The target is a bacterial alkyl hydroperoxide reductase subunit C/thiol specific antioxidant domain-containing protein.

Target sequence: MIGRQRRAGPIGSTATLVASLFVMAGTWGCAHAQQGGQPGVQEDQSLPPAGYGTLRQEDVSLQLRAPSVQIQIVPLHEGVIRLLATDTYTSLHRLVESRRSEIDDAASRWGTREPRVFMVTFFGLEPEARFTPDELVIASQSRLFRPLAIIPLSPLWNNQQLNQRETARALYVFDDGIRLLDPFTVEYVTVRTTAWEQILRVLERERTSVLARASAERNP

Starting nanobody, numbered sequentially along its chain: DVQLVESGGGLVQPGGSLRLSCAYSGSIYRINAMDWYRQAPGKERELVAGIFGGTRGYADSTNYADSVKGRFTISRDSAKNTVYLQMNSLKPEDTAVYYCNAIYWFGVGDYNYWGQGTQVTVSS

Predicted starting complex, target first:
Amino acid sequence: MIGRQRRAGPIGSTATLVASLFVMAGTWGCAHAQQGGQPGVQEDQSLPPAGYGTLRQEDVSLQLRAPSVQIQIVPLHEGVIRLLATDTYTSLHRLVESRRSEIDDAASRWGTREPRVFMVTFFGLEPEARFTPDELVIASQSRLFRPLAIIPLSPLWNNQQLNQRETARALYVFDDGIRLLDPFTVEYVTVRTTAWEQILRVLERERTSVLARASAERNP
Amino acid sequence: DVQLVESGGGLVQPGGSLRLSCAYSGSIYRINAMDWYRQAPGKERELVAGIFGGTRGYADSTNYADSVKGRFTISRDSAKNTVYLQMNSLKPEDTAVYYCNAIYWFGVGDYNYWGQGTQVTVSS
Repeated sequence: MIGRQRRAGPIGSTATLVASLFVMAGTWGCAHAQQGGQPGVQEDQSLPPAGYGTLRQEDVSLQLRAPSVQIQIVPLHEGVIRLLATDTYTSLHRLVESRRSEIDDAASRWGTREPRVFMVTFFGLEPEARFTPDELVIASQSRLFRPLAIIPLSPLWNNQQLNQRETARALYVFDDGIRLLDPFTVEYVTVRTTAWEQILRVLERERTSVLARASAERNP
Repeated sequence: DVQLVESGGGLVQPGGSLRLSCAYSGSIYRINAMDWYRQAPGKERELVAGIFGGTRGYADSTNYADSVKGRFTISRDSAKNTVYLQMNSLKPEDTAVYYCNAIYWFGVGDYNYWGQGTQVTVSS
């Protein structure tokens, strides 16, 4: 299935044929990556402490409305989800960890050190609504990113069809070139959203509040 | 967790109006859809009106059963945690128990809650 989704991008087999990567795949990347230098992707700040967030999942979500489906896209990076209320954070954190091996495998195949993971939910707006998983892409820093892997979470995912009010959900794994601290665009077929720019302001305000709450708890 | 309470039902003459309310309580999560269903005696429960998809920067979308389109209006007041169904030009065929339904996503889960129902009777 994943191979079927990859018709674009690099000469596919060559990256994996860097079977030289047998060495790197079998190597414990953490040790060899440190020998090879630091990752090129820099989150410019430490992660906020977990347990102090108050945002709802919708506050950090992107929405796209296509004719037959609505799509929710939630970035699952710790710098984002730690700003959510604790029960929501715990649920999403556990989801990522439960699929860590699949995420890491996809990242290793494509040479990505800190993949950007998104939870994508399709919601049926009409009977027999069709959706096309591969058409969800991200534009960041003047580059277009296609998913490196799509990890289904719902039984209905492979049908690519929903009845009204049904959902299908998957994890989308992207390259670490997507900069979450900058605006980016999510595109699906002919619809797109740039709402991340406004969400960034919400995240920055909440991050400040989280740091203050954590400090107040330490220094009552 | 989430509780839904319908109100506003009653007896009304044909051509009259009623406004149903569905108030919810509990932890406030994003509600992905709030729907009104109805069930007449001896019939299957049917969707009457739904409100969904609203979020920051996007207005709610609504949909209606053909039999009520143009007569019923669904709306949401987020400050009051309430969804309304304004029912105008009521007909005897609108007689039913009306149920509120909420669908939301929390983490990885889909959750579906139903209210207890409120009776609407349209009769001379």

Every structure and binding outcome here comes from computation, and none has been measured.

## Step 1: Gly53

The binder's Gly53, in CDR2, only grazes the target's Arg65 and Gln70. Would p.Gly53Asn be predicted to strengthen the binder's grip?

No, predicted binding stays roughly where it was. Asn53 merely brushes Arg65, and although the binder's Tyr58 and Ala59 gain contacts with that arginine, they bring no clear benefit. The starting design remains the current lead.

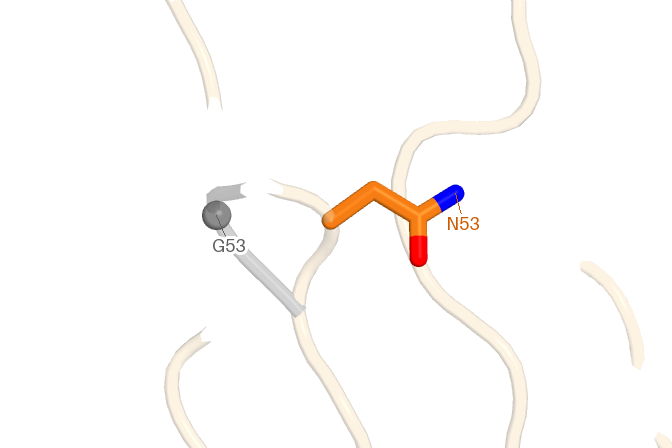
p.Gly53Asn with the old binder laid onto the new pose, in the close-up colours of gray for the old side chain, orange for the new and blue for target residues, though none is near enough to draw here. Each close-up shows one of several predicted models, with close polar atoms joined by dashes; the text goes by what most predictions agree on, which may be fewer bonds.

## Step 2: Gly53 again

At the same lightly engaged glycine, does p.Gly53Ala weaken predicted binding?

Yes, it does, and the variant cannot be placed reliably on the target. The contacts do not explain why, and size alone is an unlikely cause, since the larger asparagine is tolerated.

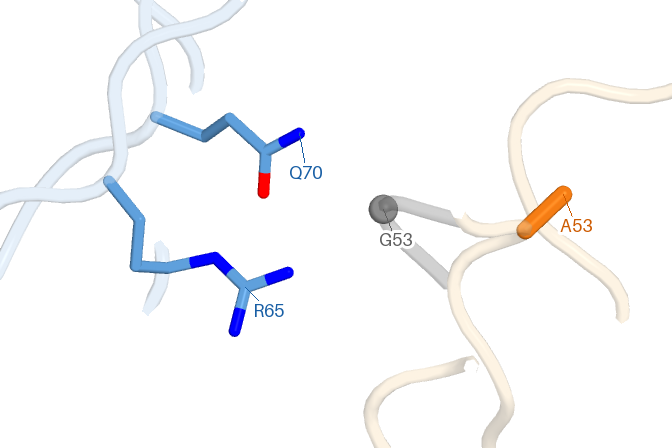
p.Gly53Ala laid onto the earlier pose, with target Arg65 and Gln70.

## Step 3: Arg56, Tyr58 and Asp110

In CDR2, Arg56 skims the target's Asp59 and Val202, while Tyr58 rests against target Gln63 and hydrogen-bonds to its backbone. In CDR3, Asp110 hydrogen-bonds to target Thr167 and forms a salt bridge with Arg169. Is p.Arg56Phe + p.Tyr58Thr + p.Asp110Trp expected to bind tighter, looser or the same?

Looser, with no dependable model of the complex. Tryptophan cannot supply the negative charge that pairs with Arg169, a plausible cost, but any of the three mutations could be responsible.

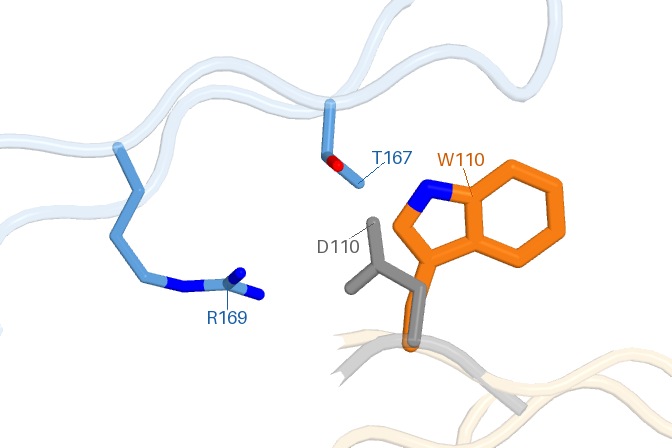
p.Asp110Trp laid onto the earlier pose, with target Thr167 and Arg169.

## Step 4: Arg30, Asp35 and Phe106

The binder's Arg30 lies against target Glu58, its Asp35 forms a salt bridge with target Arg165, and its Phe106 rests on the target's Asp87 and Thr88. In what direction, if any, would p.Arg30Asn + p.Asp35Lys + p.Phe106Met move predicted binding?

Downward, and the pose becomes uncertain. Lysine would put a positive charge beside Arg165, and methionine trades a flat ring for a flexible chain. Either could hurt, though this step cannot separate them from each other or from the change at position 30.

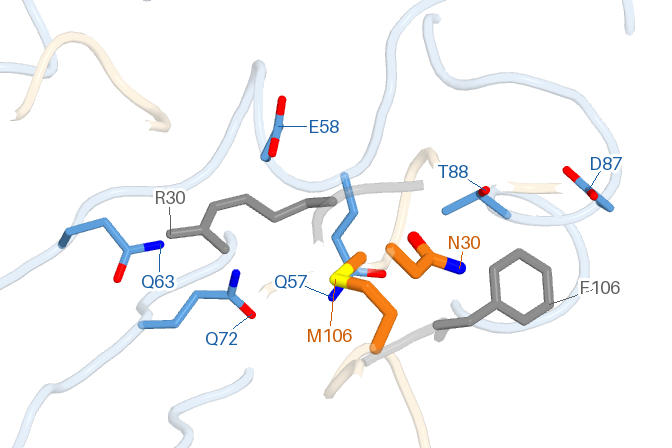
p.Phe106Met and p.Arg30Asn laid onto the earlier pose, with target residues including Glu58, Asp87 and Thr88.

## Step 5: Phe106

Phe106, in CDR3, lays its ring against the target's helical residues Asp87 and Thr88. Would p.Phe106Ile be expected to tighten the grip?

No, the predicted grip weakens and no convincing pose emerges. Isoleucine is also hydrophobic, but it is shorter and branches near the backbone, so this site probably needs the shape of the ring as well.

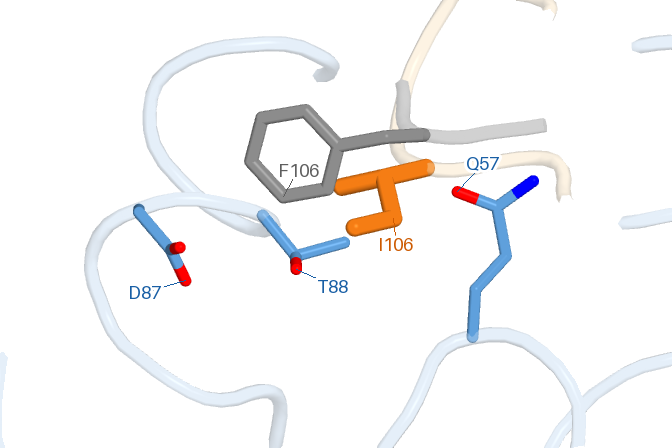
p.Phe106Ile with target Gln57, Asp87 and Thr88.

## Step 6: Tyr29 and Asp35

In CDR1, Tyr29 has no consistent contact with the target, while Asp35 pairs with target Arg165. Does p.Tyr29Trp + p.Asp35Asn weaken modelled binding?

Yes, it does, leaving the binder's placement in doubt. Asparagine keeps the shape of aspartate but drops its charge, so the lost salt bridge is a reasonable suspect. The bulkier tryptophan may also contribute.

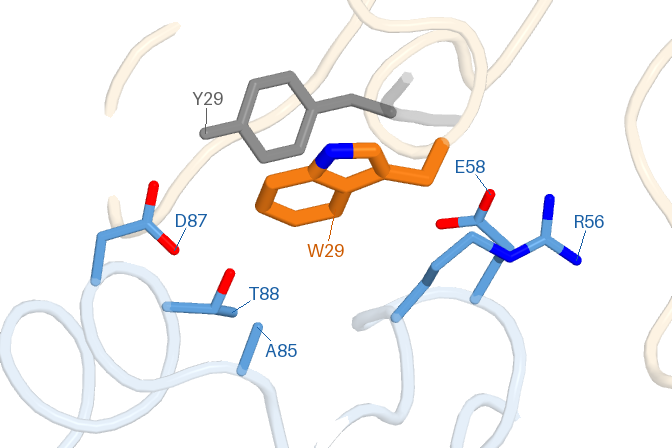
p.Tyr29Trp with target Arg56, Glu58, Ala85, Asp87 and Thr88.

## Step 7: Arg56, Tyr58 and Trp105

The binder's Arg56 has only glancing contact with the target's Asp59 and Val202, and its Tyr58 engages target Gln63. Trp105, in CDR3, spreads across the target's Gln72, Thr121, Phe123 and Thr167. What is the predicted verdict on p.Arg56Asn + p.Tyr58Asn + p.Trp105Leu: tighter, looser or the same?

Much tighter, and this becomes the current lead. The pose shifts. Asn56 hydrogen-bonds to the backbone of target Asp59 and sits against Val202, Asn58 meets the target's Ala195 and Gln198, and Leu105 retains contact with Gln72.

Elsewhere, the binder's Asp35 adds a salt bridge with target Arg65, while its Arg30 and Tyr37 gain hydrogen bonds to Glu58 and Leu125, respectively. Binder Phe52 loses target Leu125, and Phe106 loses Thr88. Three smaller side chains may let the binder settle more comfortably, but the credit belongs to the set.

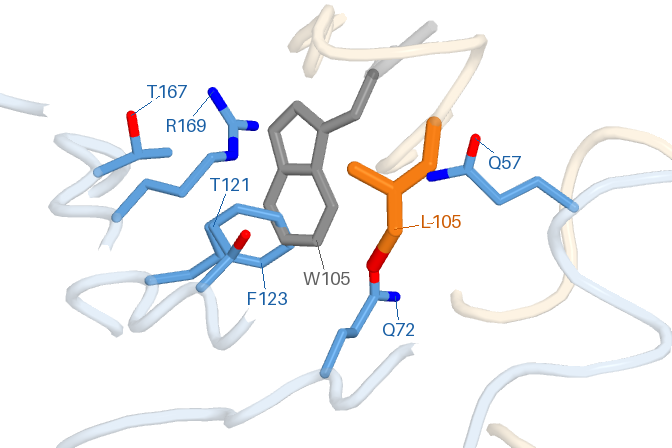
p.Trp105Leu with target residues including Gln72, Thr121, Phe123 and Thr167.

## Step 8: Asp35

The binder's Asp35 now forms salt bridges with the target's Arg65 and Arg165. Which way, if at all, would p.Asp35Arg push predicted binding?

Sharply downward, with no trustworthy pose. A long, positive side chain between these arginines would replace attraction with repulsion. This single mutation supports the inference from steps 4 and 6 that position 35 needs its negative charge.

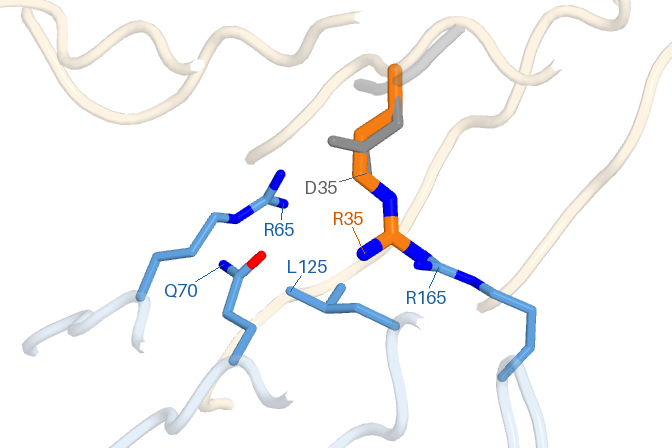
p.Asp35Arg laid onto the earlier pose, with target Arg65, Gln70, Leu125 and Arg165.

## Step 9: Arg30

The binder's Arg30, in CDR1, is linked to target Glu58 by a backbone hydrogen bond. Would p.Arg30Ser strengthen the modelled hold on the target?

Yes, predicted binding improves, and the current lead takes on Ser30. The serine nestles against target Gln57 as the pose shifts again. Binder Phe52 gains the target's Phe123 and Leu125, and framework Leu47 reaches Gln164. Asp35 gives up its bridge to Arg65, and binder Tyr37 loses Leu125 and Gln164.

Arginine was not forming a salt bridge here, so shortening it may cost little while allowing better hydrophobic contact elsewhere.

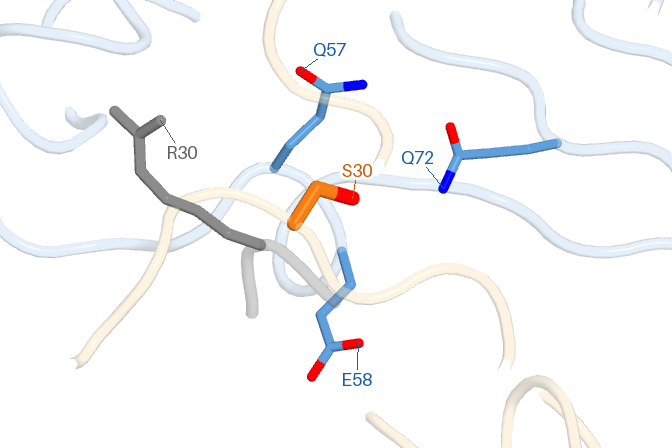
p.Arg30Ser with the old binder laid onto the new pose, beside target Gln57, Glu58 and Gln72.

## Step 10: Gly57 and Phe106

The binder's Gly57 lightly brushes the target's Ala195 and Gln198, and its Phe106 now rests on Asp87 and Ser91. Does p.Gly57Ser + p.Phe106Tyr weaken predicted binding?

Yes, severely. Tyr106 hydrogen-bonds to target Asp87 and touches Thr88, but Ser57 finds no lasting partner. Binder Asn56 loses both Asp59 and Val202, and Phe52 loses Gln70. Replacing the flexible glycine may distort CDR2, or the added hydroxyl may reseat the ring at 106; the pair leaves this open.

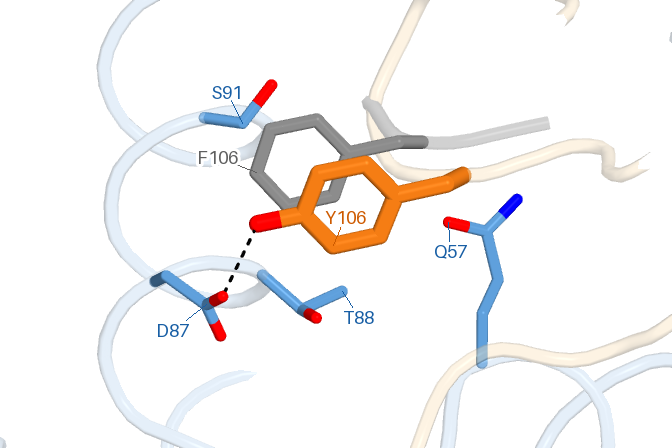
p.Phe106Tyr with target Gln57, Asp87, Thr88 and Ser91.

## Step 11: Asn58

In the current lead, the binder's Asn58 hydrogen-bonds to the backbone of the target's Ser61 and Gln63 and lies against Leu62 and Gln63. Should p.Asn58Ala bind tighter, looser or the same in the model?

Far looser. Ala58 makes no stable contact, binder Asn56 loses its hydrogen bond to Asp59, and binder Arg76 loses a salt bridge with target Glu58. Asparagine's amide can both donate and accept hydrogen bonds, so it probably fastens CDR2 to this exposed backbone in a way a methyl group cannot.

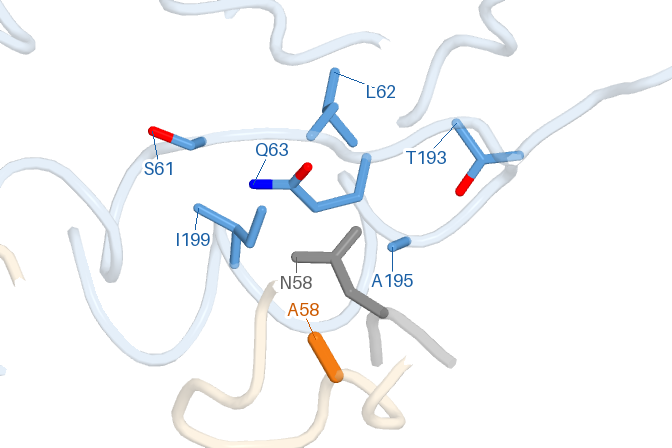
p.Asn58Ala with target residues including Ser61, Leu62 and Gln63.

## Step 12: Phe106 again

The binder's Phe106 sits against the target's Asp87 and Ser91. In what direction, if any, would p.Phe106His move computed binding?

Steeply downward. His106 hydrogen-bonds to target Asp87 and Thr88, and the binder's Ser30 and Val108 pick up contacts, but Asn58 loses Leu62 and Arg76 loses its bridge to Glu58. The new hydrogen bonds apparently cannot make up for a larger, nonpolar ring. A polar group must shed water to bind, so an extra hydrogen bond need not be a net gain.

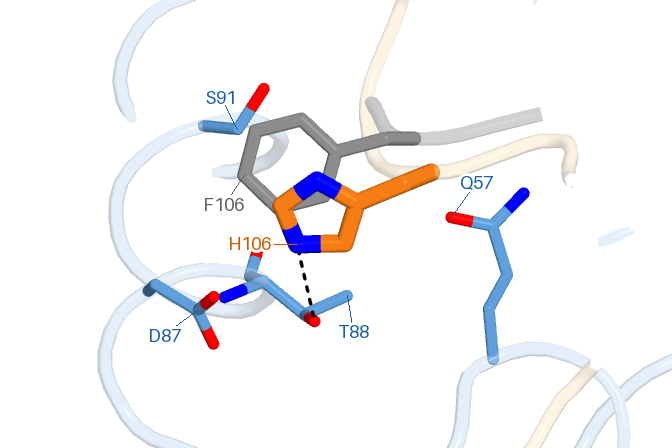
p.Phe106His with target Gln57, Asp87, Thr88 and Ser91.

## Step 13: Asn56

The binder's Asn56 hydrogen-bonds to the backbone of target Asp59 and touches Val202. Would p.Asn56Leu be predicted to improve the grip?

No, the modelled grip weakens. Leucine is similar in size and still touches both residues, but it cannot make the hydrogen bond. That bond seems to be worth more than a more hydrophobic neighbour for Val202.

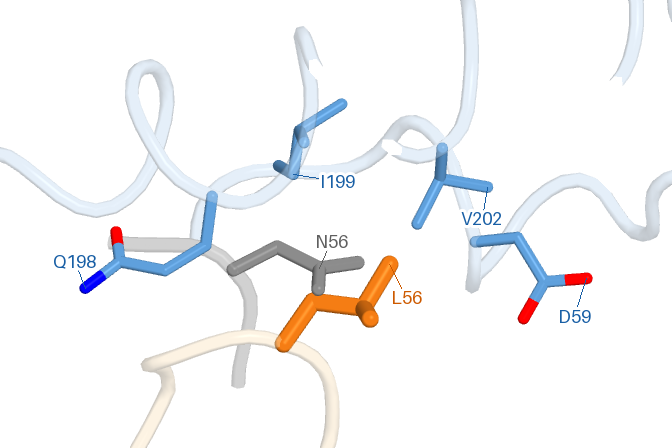
p.Asn56Leu with target Asp59, Gln198, Ile199 and Val202.

## Step 14: Tyr29 and Phe106

In the current lead, the binder's Tyr29 lies across the target's Ala85, Asp87 and Thr88, hydrogen-bonds to Asp87, and makes a backbone-to-backbone bond with Gln57. Phe106 adjoins it on Asp87 and Ser91. Does p.Tyr29Leu + p.Phe106Leu weaken predicted binding?

Yes, greatly. Leu29 only skims the target's Arg56 and Glu58, and Leu106 hardly reaches Gln57. Binder Phe52 gains Arg65, but Leu47 loses Gln164 and Asn58 loses the target's Ser61 and Leu62. Removing both rings probably leaves the patch around Asp87 uncovered, though their separate shares are unknown.

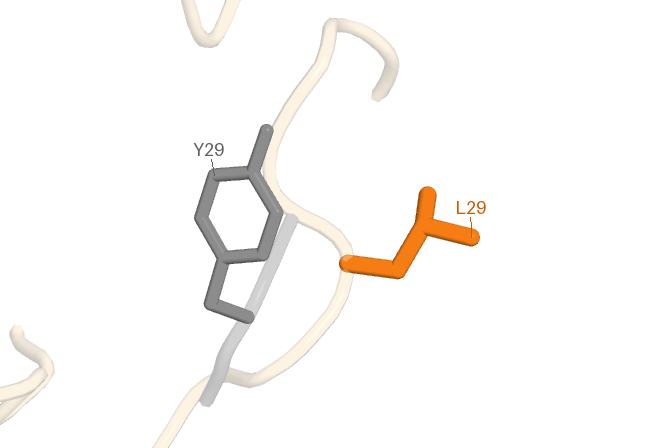
p.Tyr29Leu with the old binder laid onto the new pose, where no target residue is near enough to draw.

## Step 15: Ala33

The binder's Ala33, in CDR1, touches target Phe123. What does the prediction say of p.Ala33Val: tighter, looser or the same?

Tighter, so Val33 joins the current lead. The contacts offer no explanation: valine only grazes target Arg165, and the binder's Ser61 stops resting against Arg65. The branched side chain might steady the binder's own loops, but that is conjecture.

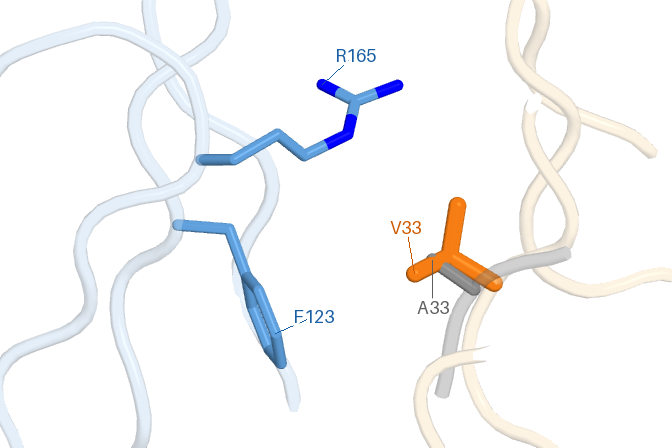
p.Ala33Val with target Phe123 and Arg165.

## Step 16: Gly53 and Thr55

In CDR2, Gly53 now has no persistent target contact, while Thr55 touches target Glu58 and hydrogen-bonds to its backbone. Which way, if either, would p.Gly53Ile + p.Thr55Arg shift predicted binding?

Upward, and both mutations enter the current lead. Arg55 lies along Glu58 and forms a salt bridge with it, and Ile53 makes a backbone hydrogen bond with target Gln63. Charge pairing is an appealing explanation, and isoleucine may help position the loop, but neither mutation is tested alone.

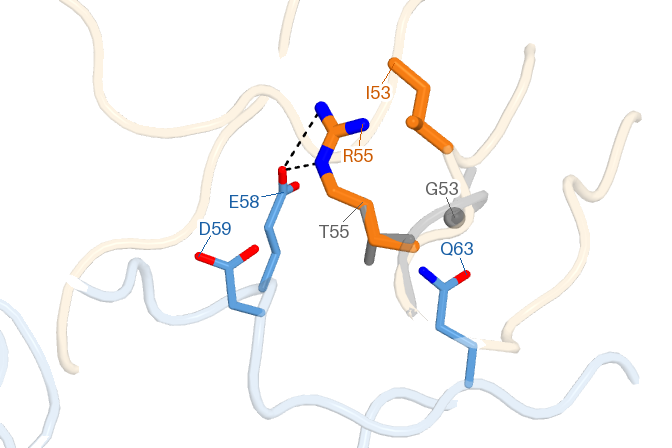
p.Thr55Arg and p.Gly53Ile with target Glu58, Asp59 and Gln63.

## What this target wants

The best design overall carries p.Arg30Ser + p.Ala33Val + p.Gly53Ile + p.Thr55Arg + p.Arg56Asn + p.Tyr58Asn + p.Trp105Leu. It is predicted to bind far better than the starting nanobody, with a confidently modelled interface.

Final sequence: DVQLVESGGGLVQPGGSLRLSCAYSGSIYSINVMDWYRQAPGKERELVAGIFIGRNGNADSTNYADSVKGRFTISRDSAKNTVYLQMNSLKPEDTAVYYCNAIYLFGVGDYNYWGQGTQVTVSS

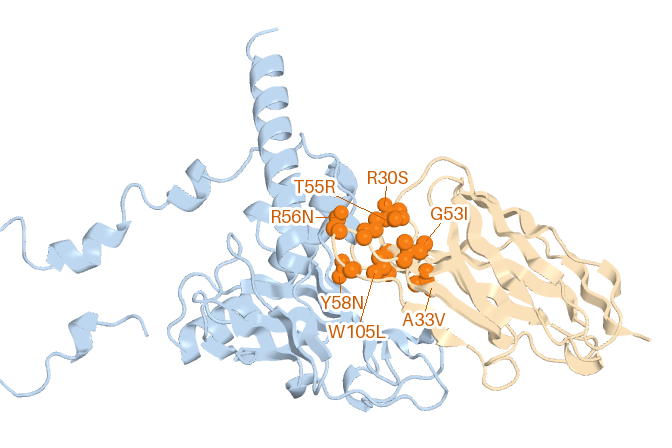
The final complex, with the target in pale blue, the binder in pale orange and the side chains that differ from the start as orange spheres.

The predictions favor charges that complement the target: binder Asp35 against Arg165, Asp110 against Arg169, and Arg55 against Glu58. The evidence is firmest for Asp35, since the other two change only alongside further mutations. They also favor compact amides at binder positions 56 and 58, where asparagines hydrogen-bond to the target's backbone at Asp59, Ser61 and Gln63.

Nonpolar side chains carry much of the remaining interface. Binder Phe106 covers the target's Asp87 and Thr88, and every design that replaces it fares worse. Phe52 lies against target Phe123 and Leu125, Leu105 against Phe123, and Val108 against Leu95. The predictions also prefer a small serine at binder position 30 and valine at 33, while Ile53 and Leu105 are supported only as parts of combinations.

The changes to avoid, by these predictions, are a positive charge at binder position 35, nonpolar replacements for Asn56 or Asn58, and an aliphatic chain or a more polar ring in place of Phe106.